# Substitutions in an antibody Fv modelled against a Bacteroidota acylphosphatase

The target is an acylphosphatase from Bacteroidota, an enzyme that hydrolyses acyl phosphates. The site lies along a helix and the neighbouring strands.

Target sequence: MEHINITISGRVQGVWFRKYTQTQAIKLGIKGFVKNLPDGSVYAEAEAEQPILDRFIAWCYVGSPLSSVKEVKWEQGDVQHFSAFEIR

Starting Fv: VH: EVQLVESGGGLVQPGGSLRLSCAASGFDEDFSIMHWVRQAPGKGLEWVAAIVYSGGNTYYADSVKGRFTISADTSKNTAYLQMNSLRAEDTAVYYCSRFTGLLTFGVWGQGTLVTVSS VL: DIQMTQSPSSLSASVGDRVTITCRASQDKLRHFAWYQQKPGKAPKLLIYSTSYLASGVPSRFSGSRSGTDFTLTISSLQPEDFATYYCQQMQPLRLTFGQGTKVEIK

Structure prediction before any mutation:
């Protein structure tokens, strides 16, 4: 069980990014959340085993169909034991 | 079975141009990120460029920025590397590789040799 | 950018030996990490993904581990087909770096 904090920048708000992120997370069995930040980026926290998190990170570079992802940054965080994957 | 085939390598003079192709077949994933990785004779592996097929975002190593352009034709499952202003230090075997959902190069082509020499 | 320092640059070993190859990342953040094997004239072959998971068809004598910024590939009992050059690889962001390589030669 690992925890990652992810920041996704580019044209990523107003393009259904959070909904597509939630759909991918549920498909992969990932718990956590996704939200918009005031600076125009999208922020997520995700918990799963490392290979599952690697698949999620790979998807973040692709993004939603109308998005244009410029950069994905991620780092390890402390496990929070999320029970679902929420849009916040 | 996924296969990658590079083509377009050859001998070119400094300052010249070449276009490499990487034809892919046998996909079973929903998304793809294609990469070029090169290896100079007797040297290690060096990442060169990447393209995300959906959306067309591109990424380059500093050593090739401004000179190389990666592109893709998703209808033909083919990635390209346009190499301009070639230098002797660009001499290498160029591999294409498909990035899997595991953030790794699980599938490699056989390589195509580019020689930049007077 | 994250730099990878791979050591040793080469080693000589006998069949049956335990071999350890290390890559050190320049930063202490958790990273995706992979190991590749390359034989002369061939493309690299994936051995280990996500730090410690064996790729399909890779023998169990190969293992990967991490301690802090040090990532280790271990071959528990070297076989004749294992004489090759080994590369580590990391990715964060979508800029990839390889270690310089380790050539494993017959003693």
């Amino acid at each position: 069980m690992e925890h990652i904090n992810i920041t996704i920048s580019g044209r990523v708000q107003g393009v259904w990014f959070r909904k597509y992120t939630q759909t991918q997370a549920i498909k992969l069995g990932i718990k956590g959340f996704v939200k918009n930040l005031p600076d125009g980026s999208v922020y997520a926290e995700a918990e799963a085993e490392q290979p599952i998190l690697d698949r999620f990170i790979a998807w973040c570079y692709v993004g939603s169909p109308l998005s244009s992802v410029k950069e994905v940054k991620w780092e390890q965080g402390d496990v929070q034991h999320f029970s679902a994957f929420e849009i916040r | 079975e996924v296969q990658l085939v590079e083509s377009g390598g050859g001998l070119v003079q400094p300052g010249g141009s070449l276009r490499l192709s990487c034809a892919a077949s046998g996909f079973d994933e929903d998304f793809s990120i294609m990469h070029w990785v090169r290896q100079a004779p007797g040297k290690g592996l060096e990442w060169v460029a990447a393209i995300v097929y959906s959306g067309g975002n591109t990424y380059y190593a500093d050593s090739v920025k401004g000179r190389f352009t990666i592109s893709a034709d998703t209808s033909k499952n083919t990635a390209y590397l346009q190499m301009n202003s070639l230098r002797a230090e660009d001499t290498a075997v160029y591999y294409c590789s498909r990035f899997t959902g595991l953030l790794t190069f699980g599938v490699w082509g056989q390589g195509t040799l580019v020689t930049v020499s007077s | 950018d994250i730099q990878m320092t791979q050591s040793p640059s080469s080693l000589s070993a006998s069949v049956g030996d335990r071999v350890t190859i290390t890559c050190r990342a320049s930063q202490d953040k958790l990273r995706h990490f992979a190991w590749y094997q390359q034989k002369p004239g061939k493309a690299p072959k994936l051995l280990i993904y996500s730090t410690s998971y064996l790729a399909s068809g890779v023998p169990s004598r190969f293992s990967g581990s991490r301690s802090g910024t040090d990532f280790t590939l271990t071959i528990s009992s070297l076989q004749p087909e294992d004489f090759a050059t080994y590369y580590c690889q990391q990715m964060q962001p979508l800029r990839l770096t390889f270690g310089q390589g380790t050539k494993v030669e017959i003693k």

Numbering is sequential along each chain, not by an antibody convention. The target helix presents Pro51, Ile57, Ala58, Tyr61 and Val62 among the charged Asp54 and Arg55, with Trp74 on a nearby strand.

Every structure here is computed, and every binding outcome is a prediction from the modelled interface, not a measurement. Each candidate is compared with the parent, the best design up to that point.

## 1. Heavy-chain N57L/L102Q

Heavy-chain N57L/L102Q is predicted to leave binding about the same. In CDR-H2, Leu57 trades a hydrogen bond to the backbone of target Val69 for packing against Lys70. In CDR-H3, Gln102 gives up leucine's packing on target Pro51 and Arg55 and only grazes Asp54. Light-chain Met91 also leaves target Tyr61. Gains and losses may offset each other, and the parent stays.

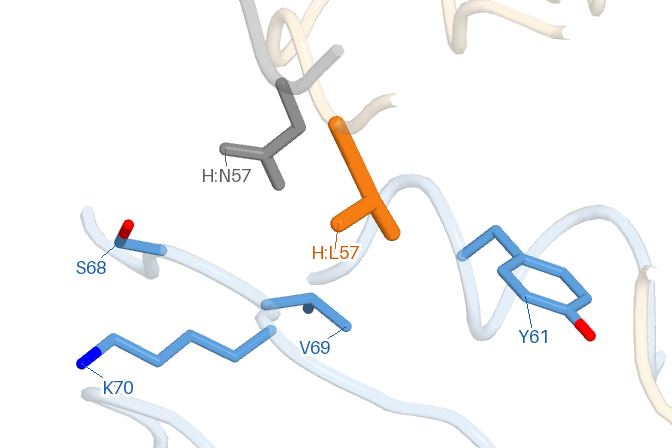
Heavy-chain N57L near target Tyr61, Ser68, Val69 and Lys70, with the old side chain gray, the new one orange and target residues blue. These views use one predicted model apiece and draw its polar contacts as dashes; the text goes by what most predictions agree on, which may be fewer bonds.

## 2. Heavy-chain L103I, light-chain Y53V

Heavy-chain L103I with light-chain Y53V is predicted to impair binding. Leu103 in CDR-H3 rests on target Asp54, Ile57 and Ala58, and Tyr53 in CDR-L2 covers target Pro51. Neither replacement keeps a stable contact, and light-chain Tyr49 and Ser50 also lose their packing. Either substitution could loosen the fit along the helix, and neither is kept.

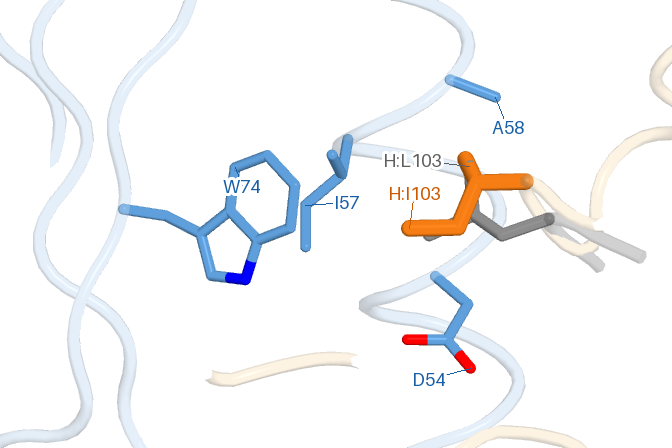
Heavy-chain L103I with target Asp54, Ile57, Ala58 and Trp74.

## 3. Light-chain M91V

Light-chain M91V makes little difference to predicted binding. This CDR-L3 position switches from target Tyr61 to Trp74. Exchanging one aromatic partner for another plausibly preserves a similar amount of nonpolar contact. The parent keeps methionine.

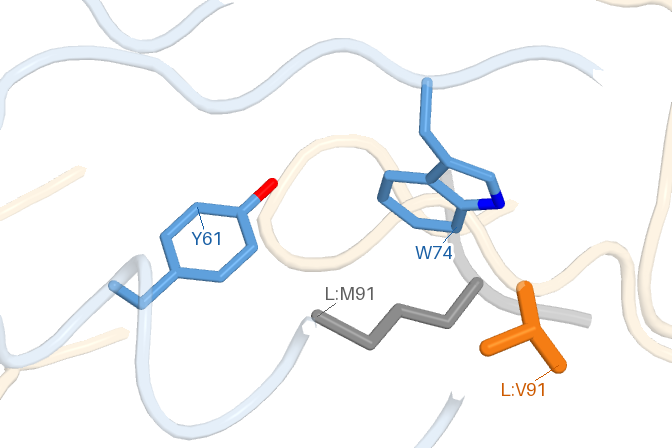
Light-chain M91V with target Tyr61 and Trp74.

## 4. Light-chain S50D/P93G

For light-chain S50D/P93G, the prediction is impaired binding. Ser50 in CDR-L2 packs against target Gln50 and Pro51 and hydrogen-bonds to Asp54, while Pro93 in CDR-L3 only brushes target Tyr61 and Val72. The candidate cannot be placed reliably on the target and is dropped. Aspartate may repel target Asp54 and glycine may loosen CDR-L3, but their effects cannot be separated.

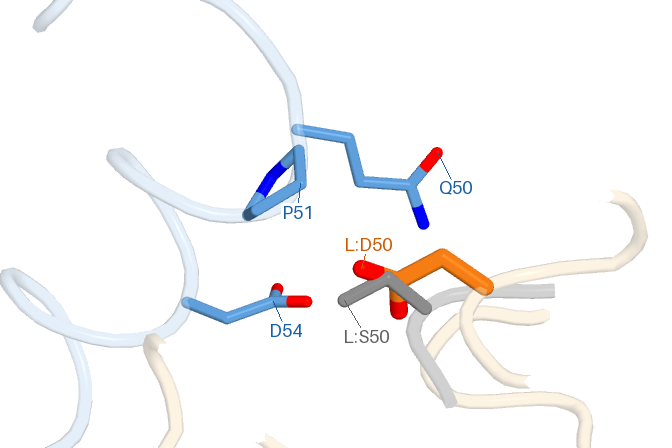
Light-chain S50D with target Gln50, Pro51 and Asp54.

## 5. Light-chain Y49F/S50Y/Y53F

Light-chain Y49F/S50Y/Y53F is predicted to impair binding severely. Framework Tyr49 and CDR-L2 Ser50 and Tyr53 all meet target Pro51 in the parent. The candidate removes the tyrosine hydroxyls and puts a large ring where serine bonds to target Asp54. Crowding is plausible, though no dependable pose emerges to show it. The parent stands.

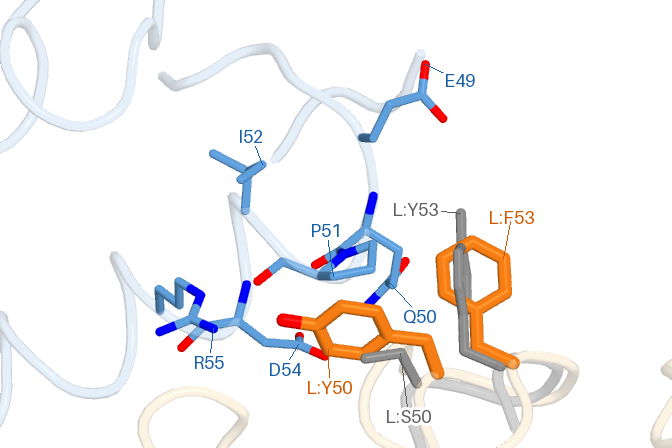
Light-chain S50Y/Y53F, laid onto the parent's pose, with target Glu49, Gln50, Pro51, Ile52, Asp54 and Arg55.

## 6. Light-chain S50L

On its own, light-chain S50L is predicted to impair binding. Leucine is bulkier than serine and cannot hydrogen-bond through its side chain to target Asp54. The modelled placement is uncertain, but the result suggests that nonpolar bulk is a poor replacement for a small hydroxyl here. Serine is retained.

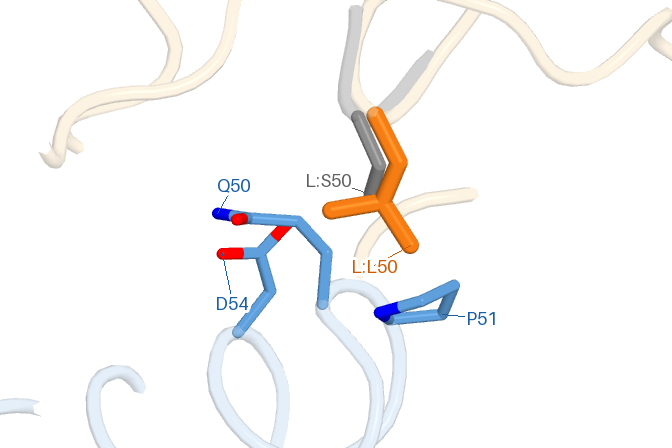
Light-chain S50L, laid onto the parent's pose, with target Gln50, Pro51 and Asp54.

## 7. Heavy-chain I33P, light-chain S50G/Y53D

Combining heavy-chain I33P with light-chain S50G/Y53D is predicted to impair binding greatly. Ile33 in CDR-H1 makes only marginal contact with target Tyr61, but proline could distort its loop. Gly50 lacks the hydroxyl for target Asp54, and Asp53 replaces the ring on target Pro51 with a charge. Any of these could contribute. The candidate has no reliable pose and is set aside.

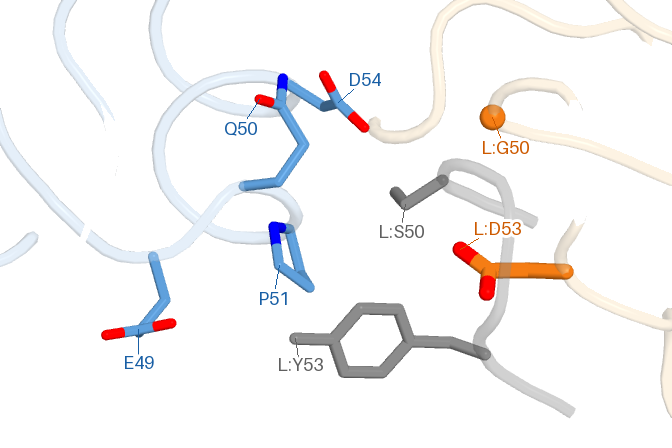
Light-chain S50G/Y53D with target Glu49, Gln50, Pro51 and Asp54.

## 8. Heavy-chain V52T

With heavy-chain V52T, predicted binding is essentially unchanged. Threonine, similar in shape to valine, preserves this CDR-H2 position's packing on target Val62 and adds Tyr61. Other contacts appear, including a hydrogen bond from heavy-chain Asn57 to the target Tyr61 backbone, yet bring no clear advantage. Valine stays.

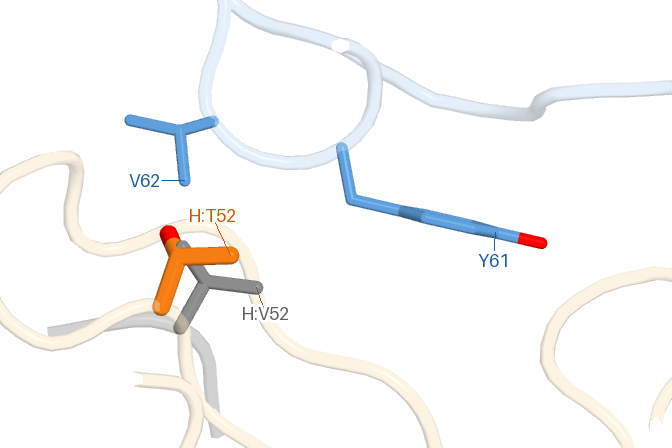
Heavy-chain V52T with target Tyr61 and Val62.

## 9. Light-chain S50T

Light-chain S50T is predicted to impair binding. Threonine retains a hydroxyl and adds just a methyl group, yet the model no longer settles on a trustworthy pose. Taken with the other replacements, this suggests that the space beside target Gln50, Pro51 and Asp54 needs both serine's small size and its hydrogen-bond donor. The parent is unchanged.

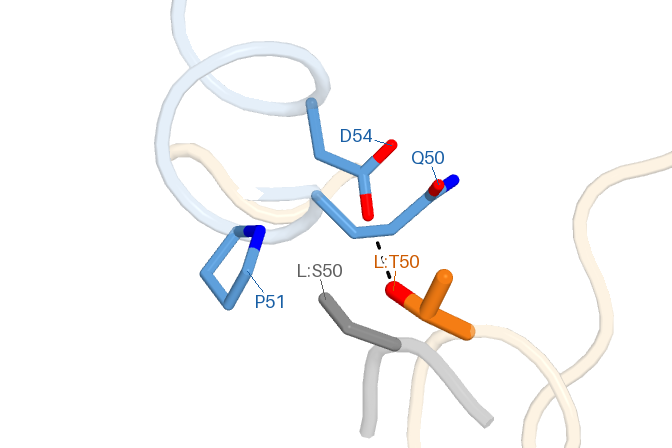
Light-chain S50T with target Gln50, Pro51 and Asp54.

## 10. Light-chain L94T

Light-chain L94T has no appreciable effect on predicted binding. Leu94 in CDR-L3 packs on target Tyr61 and bonds to it through the backbone, whereas Thr94 merely skims target Glu71. Light-chain Met91 gains packing on target Trp74. The leucine contacts appear dispensable, but the substitution is not adopted.

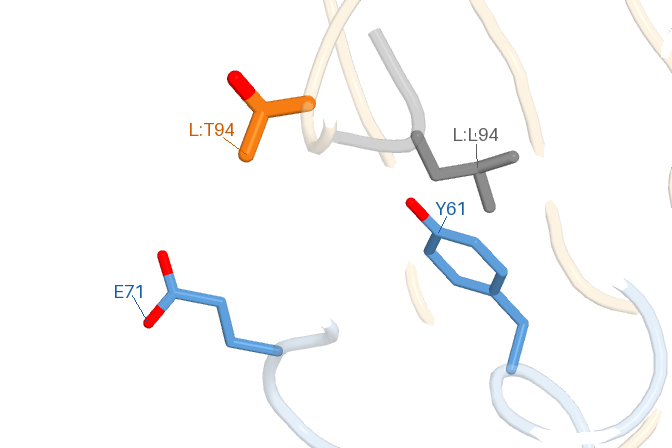
Light-chain L94T with target Tyr61 and Glu71.

## 11. Heavy-chain I33Y/L102Y, light-chain H32R

Heavy-chain I33Y/L102Y together with light-chain H32R is predicted to improve binding. Tyr33 turns a glancing contact with target Tyr61 into packing and hydrogen-bonds to the Ala58 backbone. Tyr102 retains leucine's contacts with target Pro51 and Arg55.

In CDR-L1, His32 packs on and hydrogen-bonds to target Asp54. The longer, positively charged Arg32 forms salt bridges with target Glu2 and Asp54 and packs on Gln50, Asp54 and Trp74. Light-chain Thr51 also gains a hydrogen bond to target Gln50. Charge pairing and fuller packing probably help, although no substitution can be credited individually. This candidate becomes the parent.

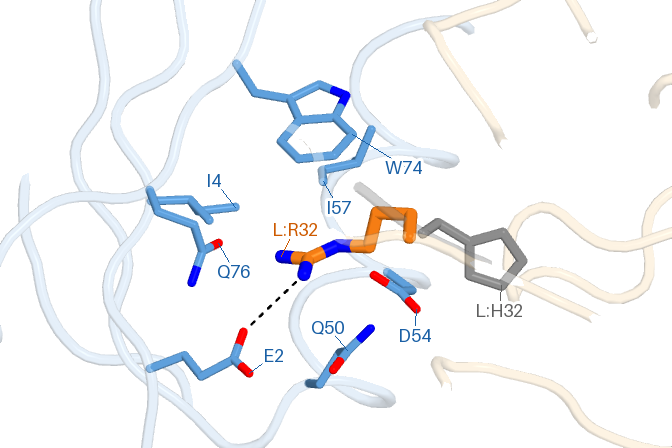
Light-chain H32R with target Glu2, Ile4, Gln50, Asp54, Ile57, Trp74 and Gln76.

## 12. Light-chain L94D

Light-chain L94D is predicted to improve binding substantially. Asp94 gives up leucine's packing on target Tyr61 and has no persistent contact of its own. Heavy-chain Val52 and Tyr59 now pack on that ring, and heavy-chain Asn57 bonds to the target Lys70 backbone, while Tyr59 loses its bond to the Val69 backbone.

The effect may be indirect, through resettling around target Tyr61. However, threonine also gives up this contact in the earlier parent without a predicted gain, so the contacts do not fully explain the result. Asp94 is carried forward.

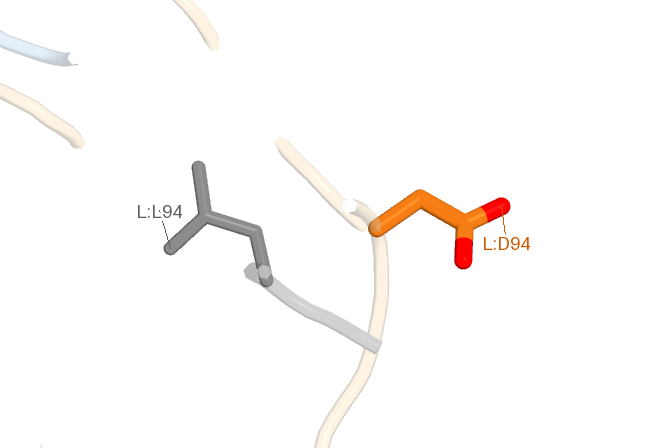
Light-chain L94D, with the old binder laid onto the new pose and no target residue close enough to be drawn.

## 13. Heavy-chain S54P, light-chain L96V

Heavy-chain S54P paired with light-chain L96V is predicted to improve binding. Position 54 in CDR-H2 just grazes target Val62 before and after, and position 96 in CDR-L3 has no lasting target contact in either form. The contacts offer no explanation, though loop stiffening or altered internal packing is possible. Both substitutions enter the parent.

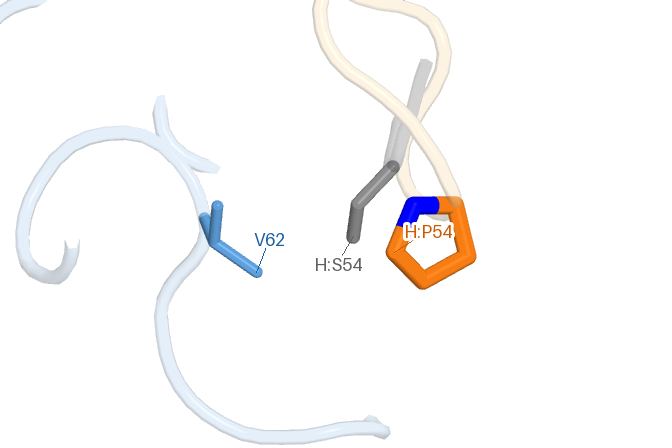
Heavy-chain S54P with target Val62.

## 14. Heavy-chain L103Y, light-chain K29S

A large impairment of binding is predicted for heavy-chain L103Y with light-chain K29S. Tyrosine may be too large for leucine's seat on target Asp54, Ile57 and Ala58. In CDR-L1, serine removes the long side chain that packs on target Glu75, at a position whose backbone pairs with Gln76. The pose is too uncertain to tell which matters, and the candidate is discarded.

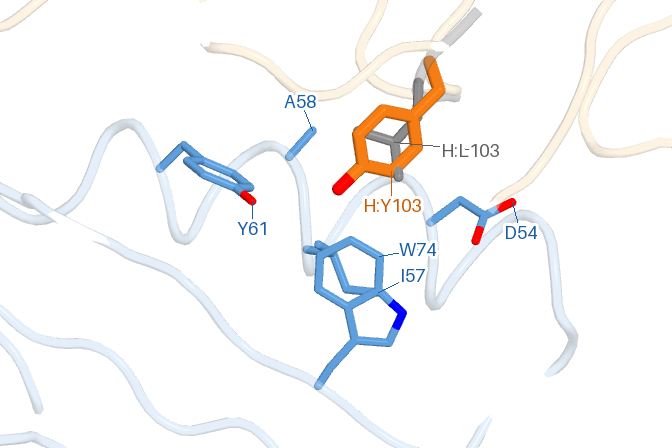
Heavy-chain L103Y with target Asp54, Ile57, Ala58, Tyr61 and Trp74.

## 15. Heavy-chain S32I/L103I, light-chain R31F

Heavy-chain S32I/L103I plus light-chain R31F is predicted to impair binding sharply. Ile32 in CDR-H1 loses serine's faint contact with target Val62, and Ile103 keeps target Asp54 and Ile57 but loses Ala58. In CDR-L1, Phe31 forfeits arginine's salt bridge to target Glu2 and packing on Gln76, making a backbone hydrogen bond to Gln50 instead. Light-chain Lys29 also detaches from target Glu75 and Gln76. Both helix and strand contacts thus suffer, and the parent remains.

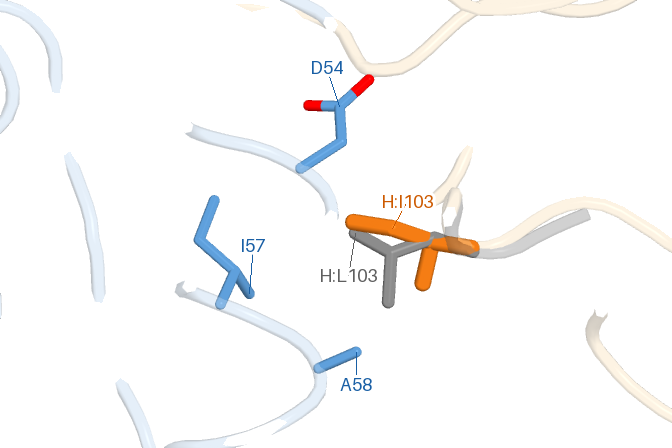
Heavy-chain L103I with target Asp54, Ile57 and Ala58.

## 16. Heavy-chain L103I

Heavy-chain L103I alone is predicted to impair binding severely. Isoleucine holds target Asp54 but loses Ile57 and Ala58. Light-chain Arg31 loses its salt bridge to target Glu2, and Arg32 and Met91 lose packing on target Ile57 and Tyr61, respectively. New contacts at target Val62 and Tyr61 do not compensate.

Isoleucine matches leucine in size but branches nearer the backbone, so shape is the likely cause. This substitution could also account for much of the predicted loss in candidates 2 and 15. Leucine is retained.

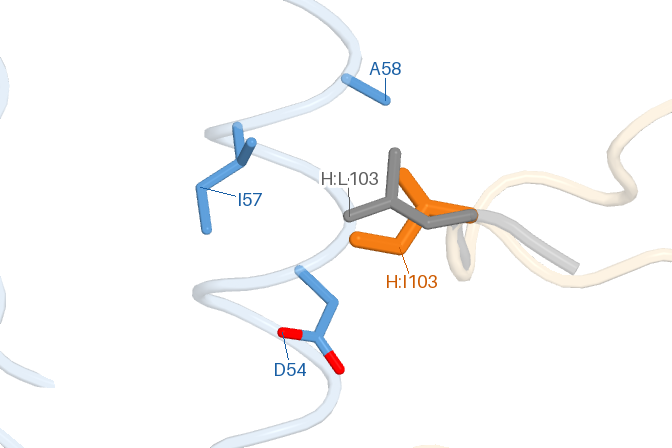
Heavy-chain L103I with target Asp54, Ile57 and Ala58.

## 17. Heavy-chain G101Q, light-chain R31S/T51Q

Heavy-chain G101Q with light-chain R31S/T51Q is predicted to impair binding. Where Gly101 in CDR-H3 lightly touches the helix, glutamine packs on and hydrogen-bonds to target Arg55. Ser31, however, exchanges the salt bridge to target Glu2 for a hydrogen bond to Gln76, and Gln51 packs on target Gln50 without threonine's hydrogen bond. Light-chain Leu30 also loses its backbone bond to target Trp74. The light-chain losses appear to outweigh the new contacts, and the parent stays.

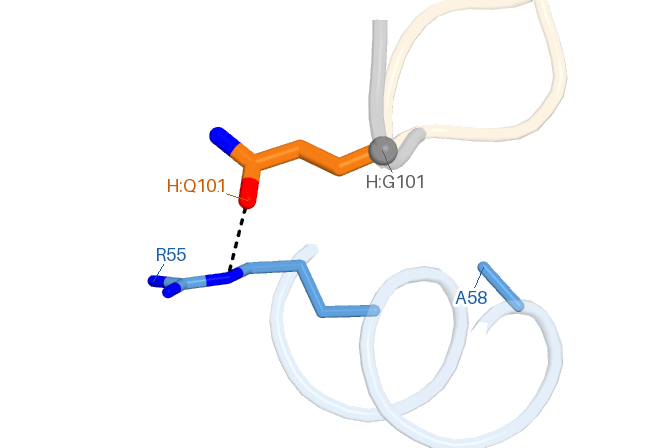
Heavy-chain G101Q with target Arg55 and Ala58.

## Final design and the preferences of the site

Candidate 13 is the best overall and is predicted to bind far better than the starting Fv, with a confidently modelled interface. It carries heavy-chain I33Y/S54P/L102Y and light-chain H32R/L94D/L96V.

Final Fv: VH: EVQLVESGGGLVQPGGSLRLSCAASGFDEDFSYMHWVRQAPGKGLEWVAAIVYPGGNTYYADSVKGRFTISADTSKNTAYLQMNSLRAEDTAVYYCSRFTGYLTFGVWGQGTLVTVSS VL: DIQMTQSPSSLSASVGDRVTITCRASQDKLRRFAWYQQKPGKAPKLLIYSTSYLASGVPSRFSGSRSGTDFTLTISSLQPEDFATYYCQQMQPDRVTFGQGTKVEIK

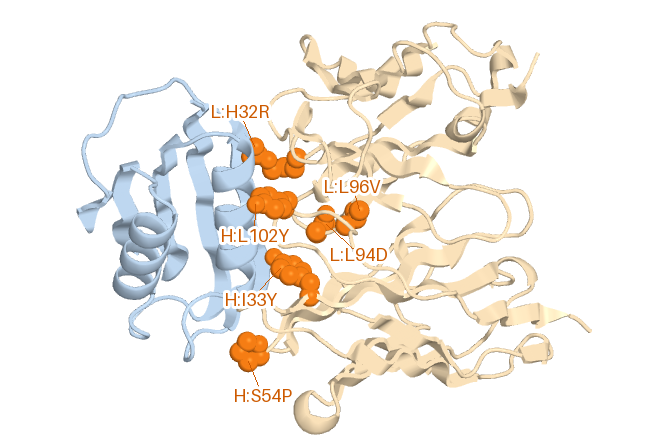
The final complex, with the target pale blue, the binder pale orange and side chains that differ from the start shown as orange spheres.

Along the helix, the predictions favor a close fit. Heavy-chain position 103 calls for leucine against target Asp54, Ile57 and Ala58. Light-chain position 50 calls for serine bonded to target Asp54, with light-chain Tyr49 and Tyr53 and heavy-chain Tyr102 gathered around target Pro51.

At the acidic patch of target Glu2 and Asp54, the favored design places long, positive side chains, light-chain Arg31 and Arg32, although neither is tested alone. Light-chain Lys29 and Leu30 bond through their backbones to the strand bearing target Trp74 and Gln76. Target Tyr61 takes aromatic and nonpolar packing from heavy-chain Tyr33, Val52 and Tyr59, and light-chain Met91. Aspartate is favored over leucine at light-chain 94 despite making no stable contact, while heavy-chain 52 tolerates threonine and light-chain 91 tolerates valine.

The predictions most clearly disfavor replacing heavy-chain Leu103 or light-chain Ser50, even with isoleucine or threonine, their respective close relatives. Less directly, they argue against removing light-chain Arg31 or the rings around target Pro51.